The binder, an antibody Fv, covers a partly helical surface and an adjoining loop on a POTRA domain of the outer membrane protein assembly factor BamA from Haemophilus influenzae. All structures and binding outcomes here are computed, and none has been tested experimentally.

Target: SIISDVKIKGNSVIPTEALKQNLDANGFKVGDVLIREKLNEFAKSVKEHYASVGRYNATVEPIVNTLPNNRAEILIQINED

Starting design: VH: QVQLVQSGAEVKKPGASVKVSCKASGYTFTEDFMHWVRQAPGQGLEWMGYIDPEDGDTEYNQKFKDRVTMTRDTSTSTVYMELSSLRSEDTAVYYCARRGDGDTPMAYWGQGTLVTVSS VL: DVVMTQSPLSLPVTLGQPASISCRSSQSLKNKLEKNFFHWFQQRPGQSPRRLIYKVSERDSGVPDRFSGSGSGTDFTLKISRVEAEDVGVYYCSQALQSPYTFGGGTKVEIK

Predicted structure:
């Protein structure tokens, strides 16, 4: 699938700009081919970042919404604890 | 070209509120976060927060959380920052600043709005 | 909060000579995704700040190549290879990895 949109919700300690900068740099720009294994690794890295600032119970859930014409929307749902 | 034009200088008494506007042009208003940063006379820069103009979502510096409100009006491409319960230490120049390409912060700055809080 | 500590606070320089400004963060400004969240701003007398360098070393449009940034993790440096009169002003480092965004206290560059 081709990524058509990326949204991030629930974050505060880690700003949306920083998360989007990480997403862009790791192959999750609009127009990139979605690689689900990399998305899961990204989510794990974000959870590890939260742990490093003392948020051990934070959850980071990538949600993929598939669309017509081989497109996908990504929502990164965060609960910072 | 990107331009951010802010409202004019304000003089307020302690305990009042101030609402500063920042009118954006030269880009699609809803695509880029707008930050607010203030600078007290002779002092450094202090980040106040940002607003996502697409959905109105905000992130505030906890220092100001109970006194600051950021809003936007998509029909006029304008963001607003309102600071309540003003004190003399809130005397500062208030800047709006838009993020840059690649989600990098505060690439484009408004001209600043002086807010003076005096009795 | 991430504390940004600049040195020196005041930097008198001779025209045509190099200048160097240091900034240290209280926490590393990269995560395991290896992005740099450190930026430099310049404020000339009487003007709004402008972003000078983003992501440690990338010059913004219109910034002369005599400005360069370097560093990683917690230690960052802004260098001016040959100071010109227009370089007078206050320089601020900044981090954008964690809320709240924070700035260094500033380094005032003056011609002596």

Binder residues carry HC (heavy chain) or LC (light chain), and unprefixed residues belong to the target. Numbering runs sequentially along each chain. Each round is compared with the parent sequence, the best design so far.

## Round 1

Q: What does HC F33Y+Y50L do?

A: It is predicted to improve binding and becomes the parent sequence. In CDR-H1, HC Y33 keeps the packing on T16 and E17 and adds a hydrogen bond to K20. In CDR-H2, HC L50 gives up tyrosine's contacts with P15 and the T16 backbone, but HC E59 now bonds to T16. Neither substitution can be credited alone.

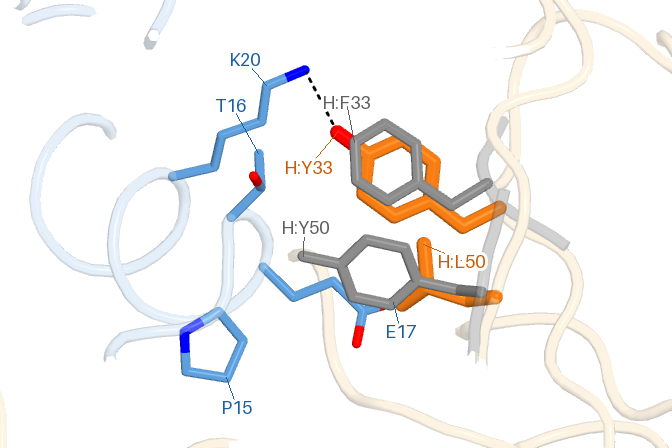
HC F33Y+Y50L near P15, T16, E17 and K20, with old side chains gray, new ones orange and target residues blue. Dashes in these pictures mark polar contacts in a single prediction; some don't hold up in repeat predictions, and the text doesn't count them.

## Round 2

Q: How does LC A96L+L97F in CDR-L3 fare?

A: The pair is predicted to impair binding severely. LC A96 grazes P15 and A18 in the parent, and LC L97 rests on H49. The bulkier variant has no reliable pose, so contacts cannot explain the result.

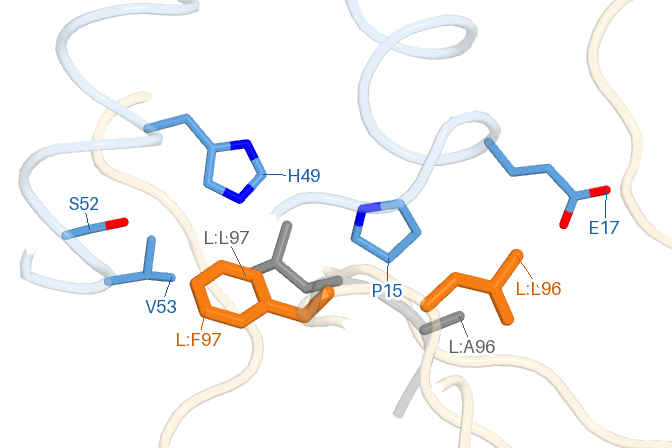
LC A96L+L97F near P15, E17 and H49.

## Round 3

Q: What about LC L97P+S99A?

A: This is predicted to be very harmful, and its placement is uncertain. Proline may distort CDR-L3, which lies against H49 and pairs its backbone with that of V13 through LC S99.

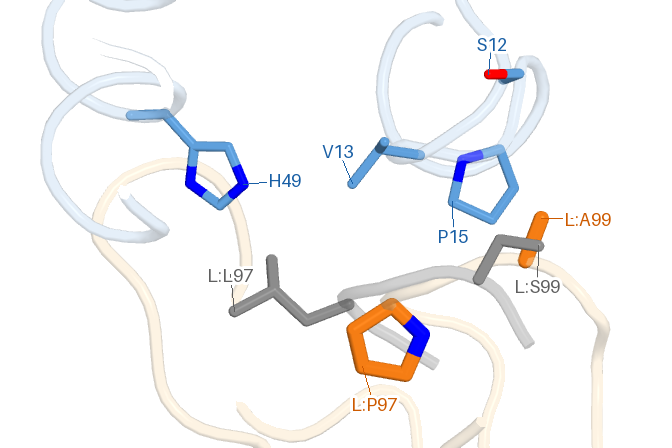
LC L97P+S99A near V13, P15 and H49.

## Round 4

Q: What follows from HC L50Y with LC N31L+E34A+L97F?

A: The set is predicted to be helpful and is carried forward. Restored HC Y50 packs on P15 and E17 and hydrogen-bonds to the T16 and E17 backbone. In CDR-L1, LC L31 trades hydrogen bonds to N22 and H49 for packing on N22, V46 and H49, while LC A34 settles against N22. LC F97 reaches I14 as well as H49. These helices may suit nonpolar side chains.

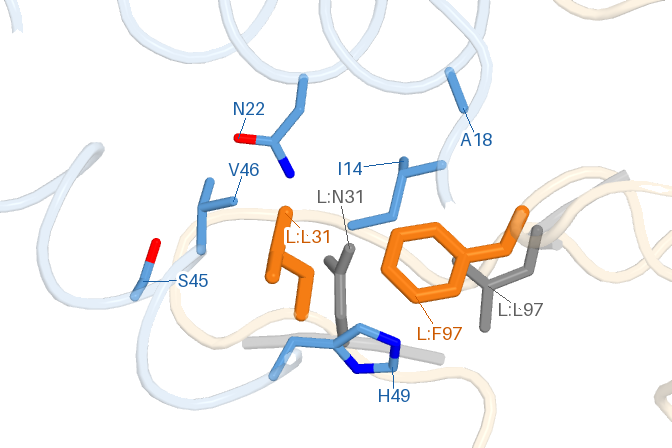
LC N31L+L97F near I14, N22, V46 and H49.

## Round 5

Q: What is the effect of LC L33A+S99R?

A: It is predicted to be harmless but no real gain, so the parent stays. LC A33 loses leucine's packing on E41 and F42. LC R99 preserves the V13 backbone pairing and adds a hydrogen bond to the S12 backbone. Loss and gain may cancel.

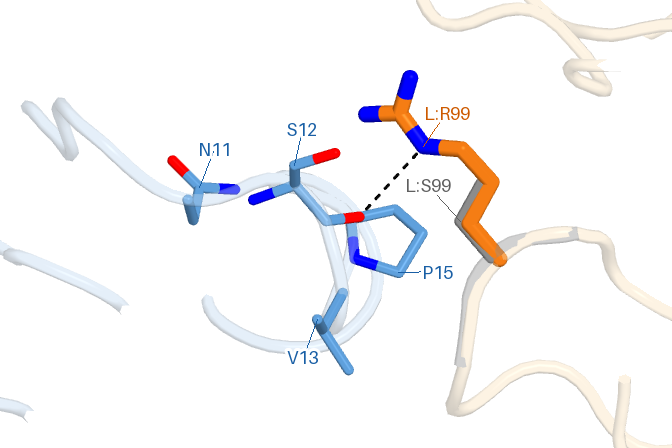
LC S99R near S12, V13 and P15.

## Round 6

Q: How does the design respond to HC E59S with LC Y101E?

A: Binding is predicted to be greatly impaired. HC S59 loses touch with P15. LC Y101 packs on P15 and hydrogen-bonds to E17, whereas its replacement puts a negative charge beside E17, probably causing repulsion.

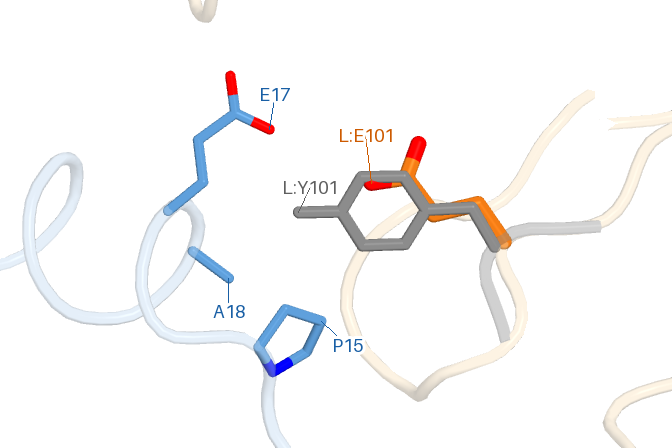
LC Y101E near P15, E17 and A18.

## Round 7

Q: And HC Y33G with LC A96I+S99L+Y101W?

A: These are predicted to be highly harmful, with no dependable pose. Glycine removes the ring lying on E17, and larger side chains may crowd CDR-L3 around P15 and A18, though the cause remains uncertain.

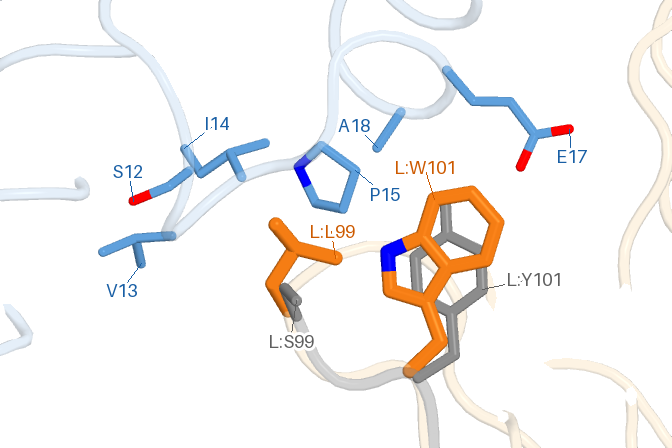
LC S99L+Y101W, laid onto the earlier design's pose, near V13, P15 and E17.

## Round 8

Q: What comes of HC R99V with LC L33I+F37Q+A96L?

A: Together they are predicted to improve binding, giving a new parent. LC I33 moves from leucine's contacts with N26, E41 and F42 to pack on N22, S45 and V46, with a backbone hydrogen bond to N22. LC Q37 gives up packing on A18 and Q21, which LC F97 and HC P105 respectively take over. HC V99 and LC L96, like their predecessors, only brush the target. The parent now includes both substitutions from round 2, suggesting that their effect depends on their surroundings.

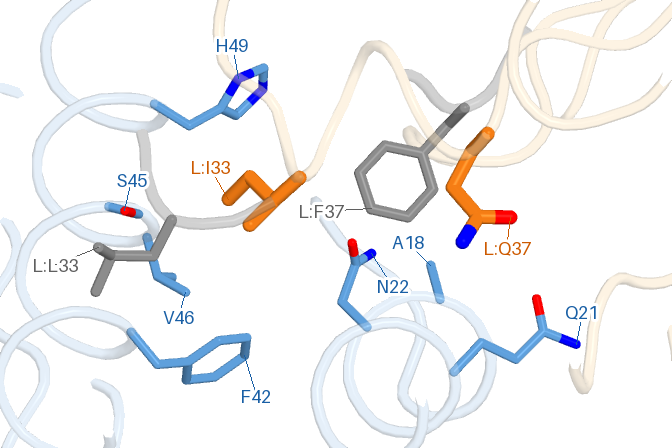
LC L33I+F37Q near A18, N22, S45 and V46, with the old binder laid onto the new pose.

## Round 9

Q: What happens with HC Y33I+P105T?

A: The pair is predicted to impair binding. HC I33 still packs on E17. In CDR-H3, HC T105 hydrogen-bonds to E17 but loses proline's packing on E17 and Q21, perhaps a poor exchange.

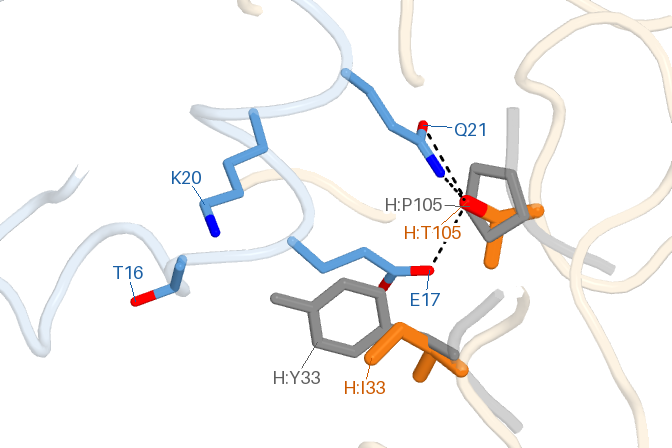
HC Y33I+P105T near E17 and Q21.

## Round 10

Q: How does HC D103G+P105G with LC L31F+A34Q compare?

A: It is predicted to be very harmful. The glycines remove a salt bridge to K29 and the packing on E17 and Q21, and may loosen CDR-H3. LC F31 keeps H49 but loses E48, and LC Q34, like alanine, makes only glancing contact.

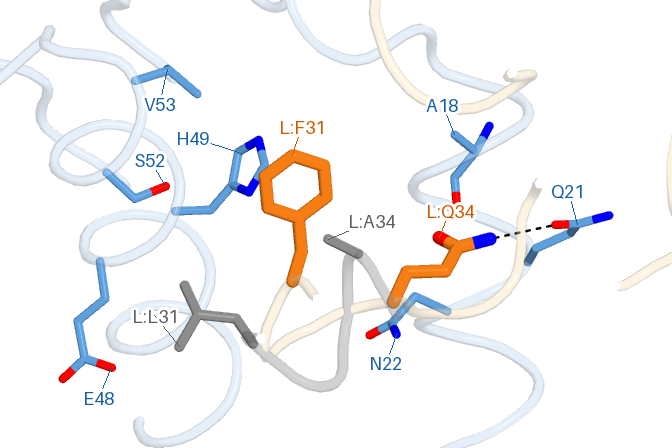
LC L31F+A34Q near N22, E48 and H49.

## Round 11

Q: What does HC Y33L+P105R with LC L96K+S99Y bring?

A: A large impairment of binding is predicted, and the pose shifts. HC L33 moves from E17 to T16, HC R105 finds no stable partner, and LC K96 hardly meets the target. LC Y99 bonds to T16 and E17, but the V13 pairing disappears, as does the hold of HC Y50 on P15 through E17.

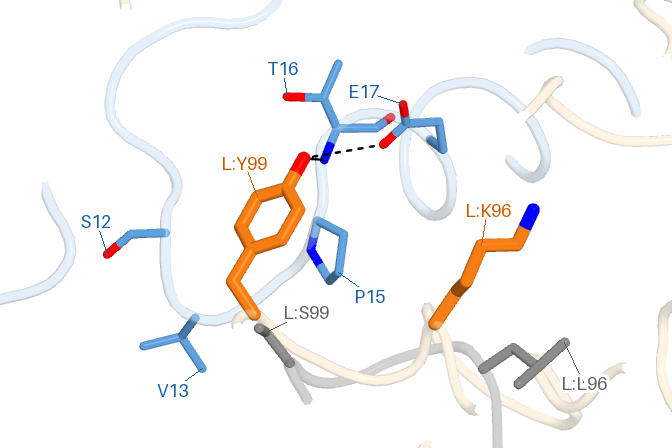
LC L96K+S99Y near V13, P15, T16 and E17.

## Round 12

Q: What about HC H35M with LC L31I+I33F+L96F?

A: This set is predicted to impair binding sharply. HC M35 cannot replace histidine's hydrogen bond to E17. LC I31 loses E48, LC F33 loses V46, and LC F96 adds little contact. HC D101 also ends up near the like-charged D24.

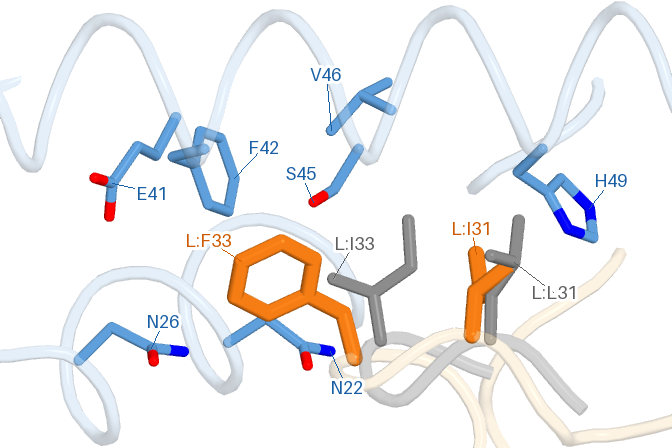
LC L31I+I33F near N22, S45, V46 and H49.

## Round 13

Q: How does LC Q27L+F97H fare?

A: It is predicted to be strongly harmful. LC L27 gains packing on V53, but LC H97 only skims P15 and H49, where phenylalanine packs on I14, A18 and H49. The smaller, more polar ring probably fits this patch poorly.

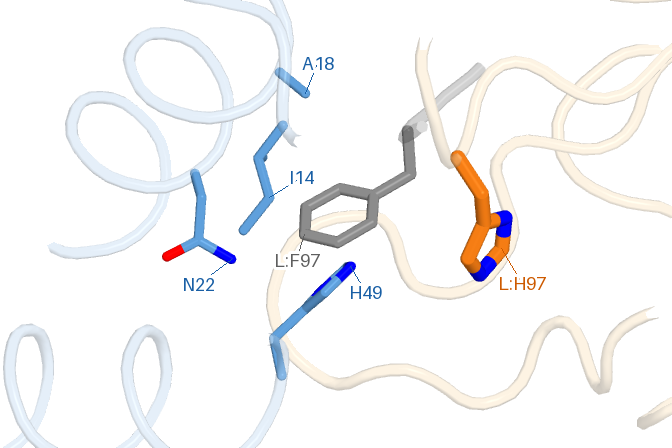
LC F97H near I14, A18 and H49.

## Round 14

Q: What results from HC Y33W with LC Q37Y+F97V+Q98L?

A: Binding is predicted to be heavily impaired. HC W33 adds packing on T16, and LC Y37 hydrogen-bonds to Q21. However, LC V97 seems too short to fill phenylalanine's place, and LC L98 gains V53 while losing glutamine's hydrogen bond to H49.

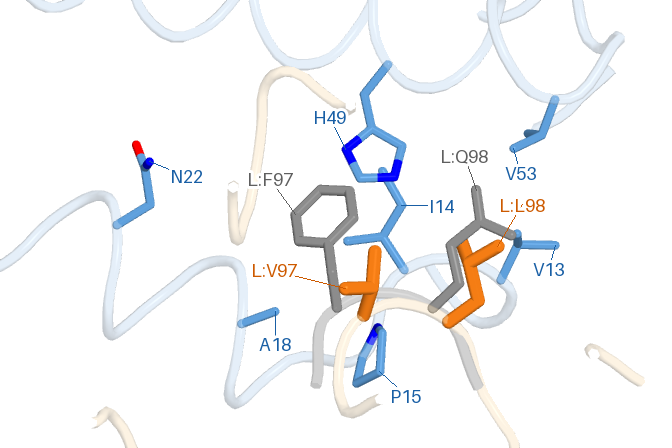
LC F97V+Q98L near V13, I14, H49 and V53.

## Round 15

Q: What is the effect of HC Y33P+D103G with LC A34R+F97I?

A: It is predicted to be very harmful, although LC R34 gains a salt bridge to E17 and a hydrogen bond to Q21. HC P33 scarcely reaches E17, HC G103 forfeits the K29 salt bridge, and LC I97 loses the packing on I14, A18 and H49.

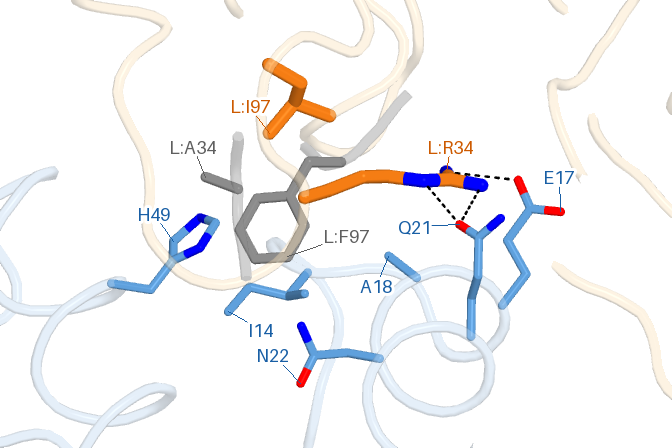
LC A34R+F97I near I14, E17, Q21 and H49.

## What the target wants

The round 8 design is the best overall, with a confidently modelled interface and far better predicted binding than the start. It carries HC F33Y+R99V and LC N31L+L33I+E34A+F37Q+A96L+L97F.

Final design: VH: QVQLVQSGAEVKKPGASVKVSCKASGYTFTEDYMHWVRQAPGQGLEWMGYIDPEDGDTEYNQKFKDRVTMTRDTSTSTVYMELSSLRSEDTAVYYCARVGDGDTPMAYWGQGTLVTVSS VL: DVVMTQSPLSLPVTLGQPASISCRSSQSLKLKIAKNQFHWFQQRPGQSPRRLIYKVSERDSGVPDRFSGSGSGTDFTLKISRVEAEDVGVYYCSQLFQSPYTFGGGTKVEIK

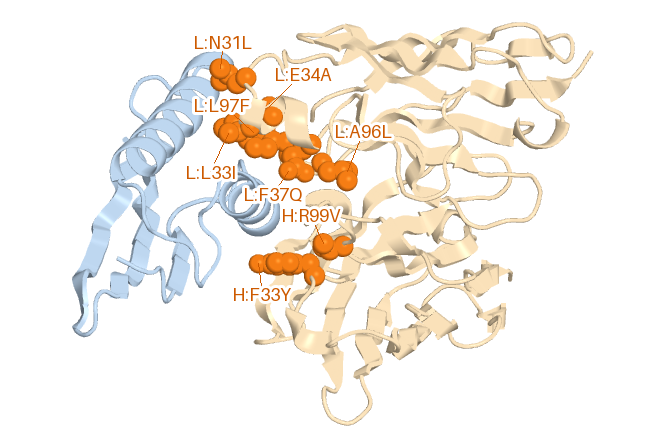
The final complex, with the target pale blue, the binder pale orange and side chains that differ from the start as orange spheres.

Substitutions come in groups, so preferences at single positions are inferences. Around P15 and E17, the predictions favor rings and hydrogen-bond donors: HC Y33, H35 and Y50, and LC Y101. HC P105 packs on E17 and Q21, acidic HC D103 pairs with K29, and LC position 99 keeps its backbone against V13, with serine or arginine.

Along the helices, they favor nonpolar packing: LC L31 on E48 and H49, LC I33 on N22, S45 and V46, and LC F97 across I14, A18 and H49, with polar LC Q98 bonding to H49.

They disfavor negative charge beside E17, glycine at HC 103, smaller replacements for LC F97, and new polar contacts gained at the expense of established packing.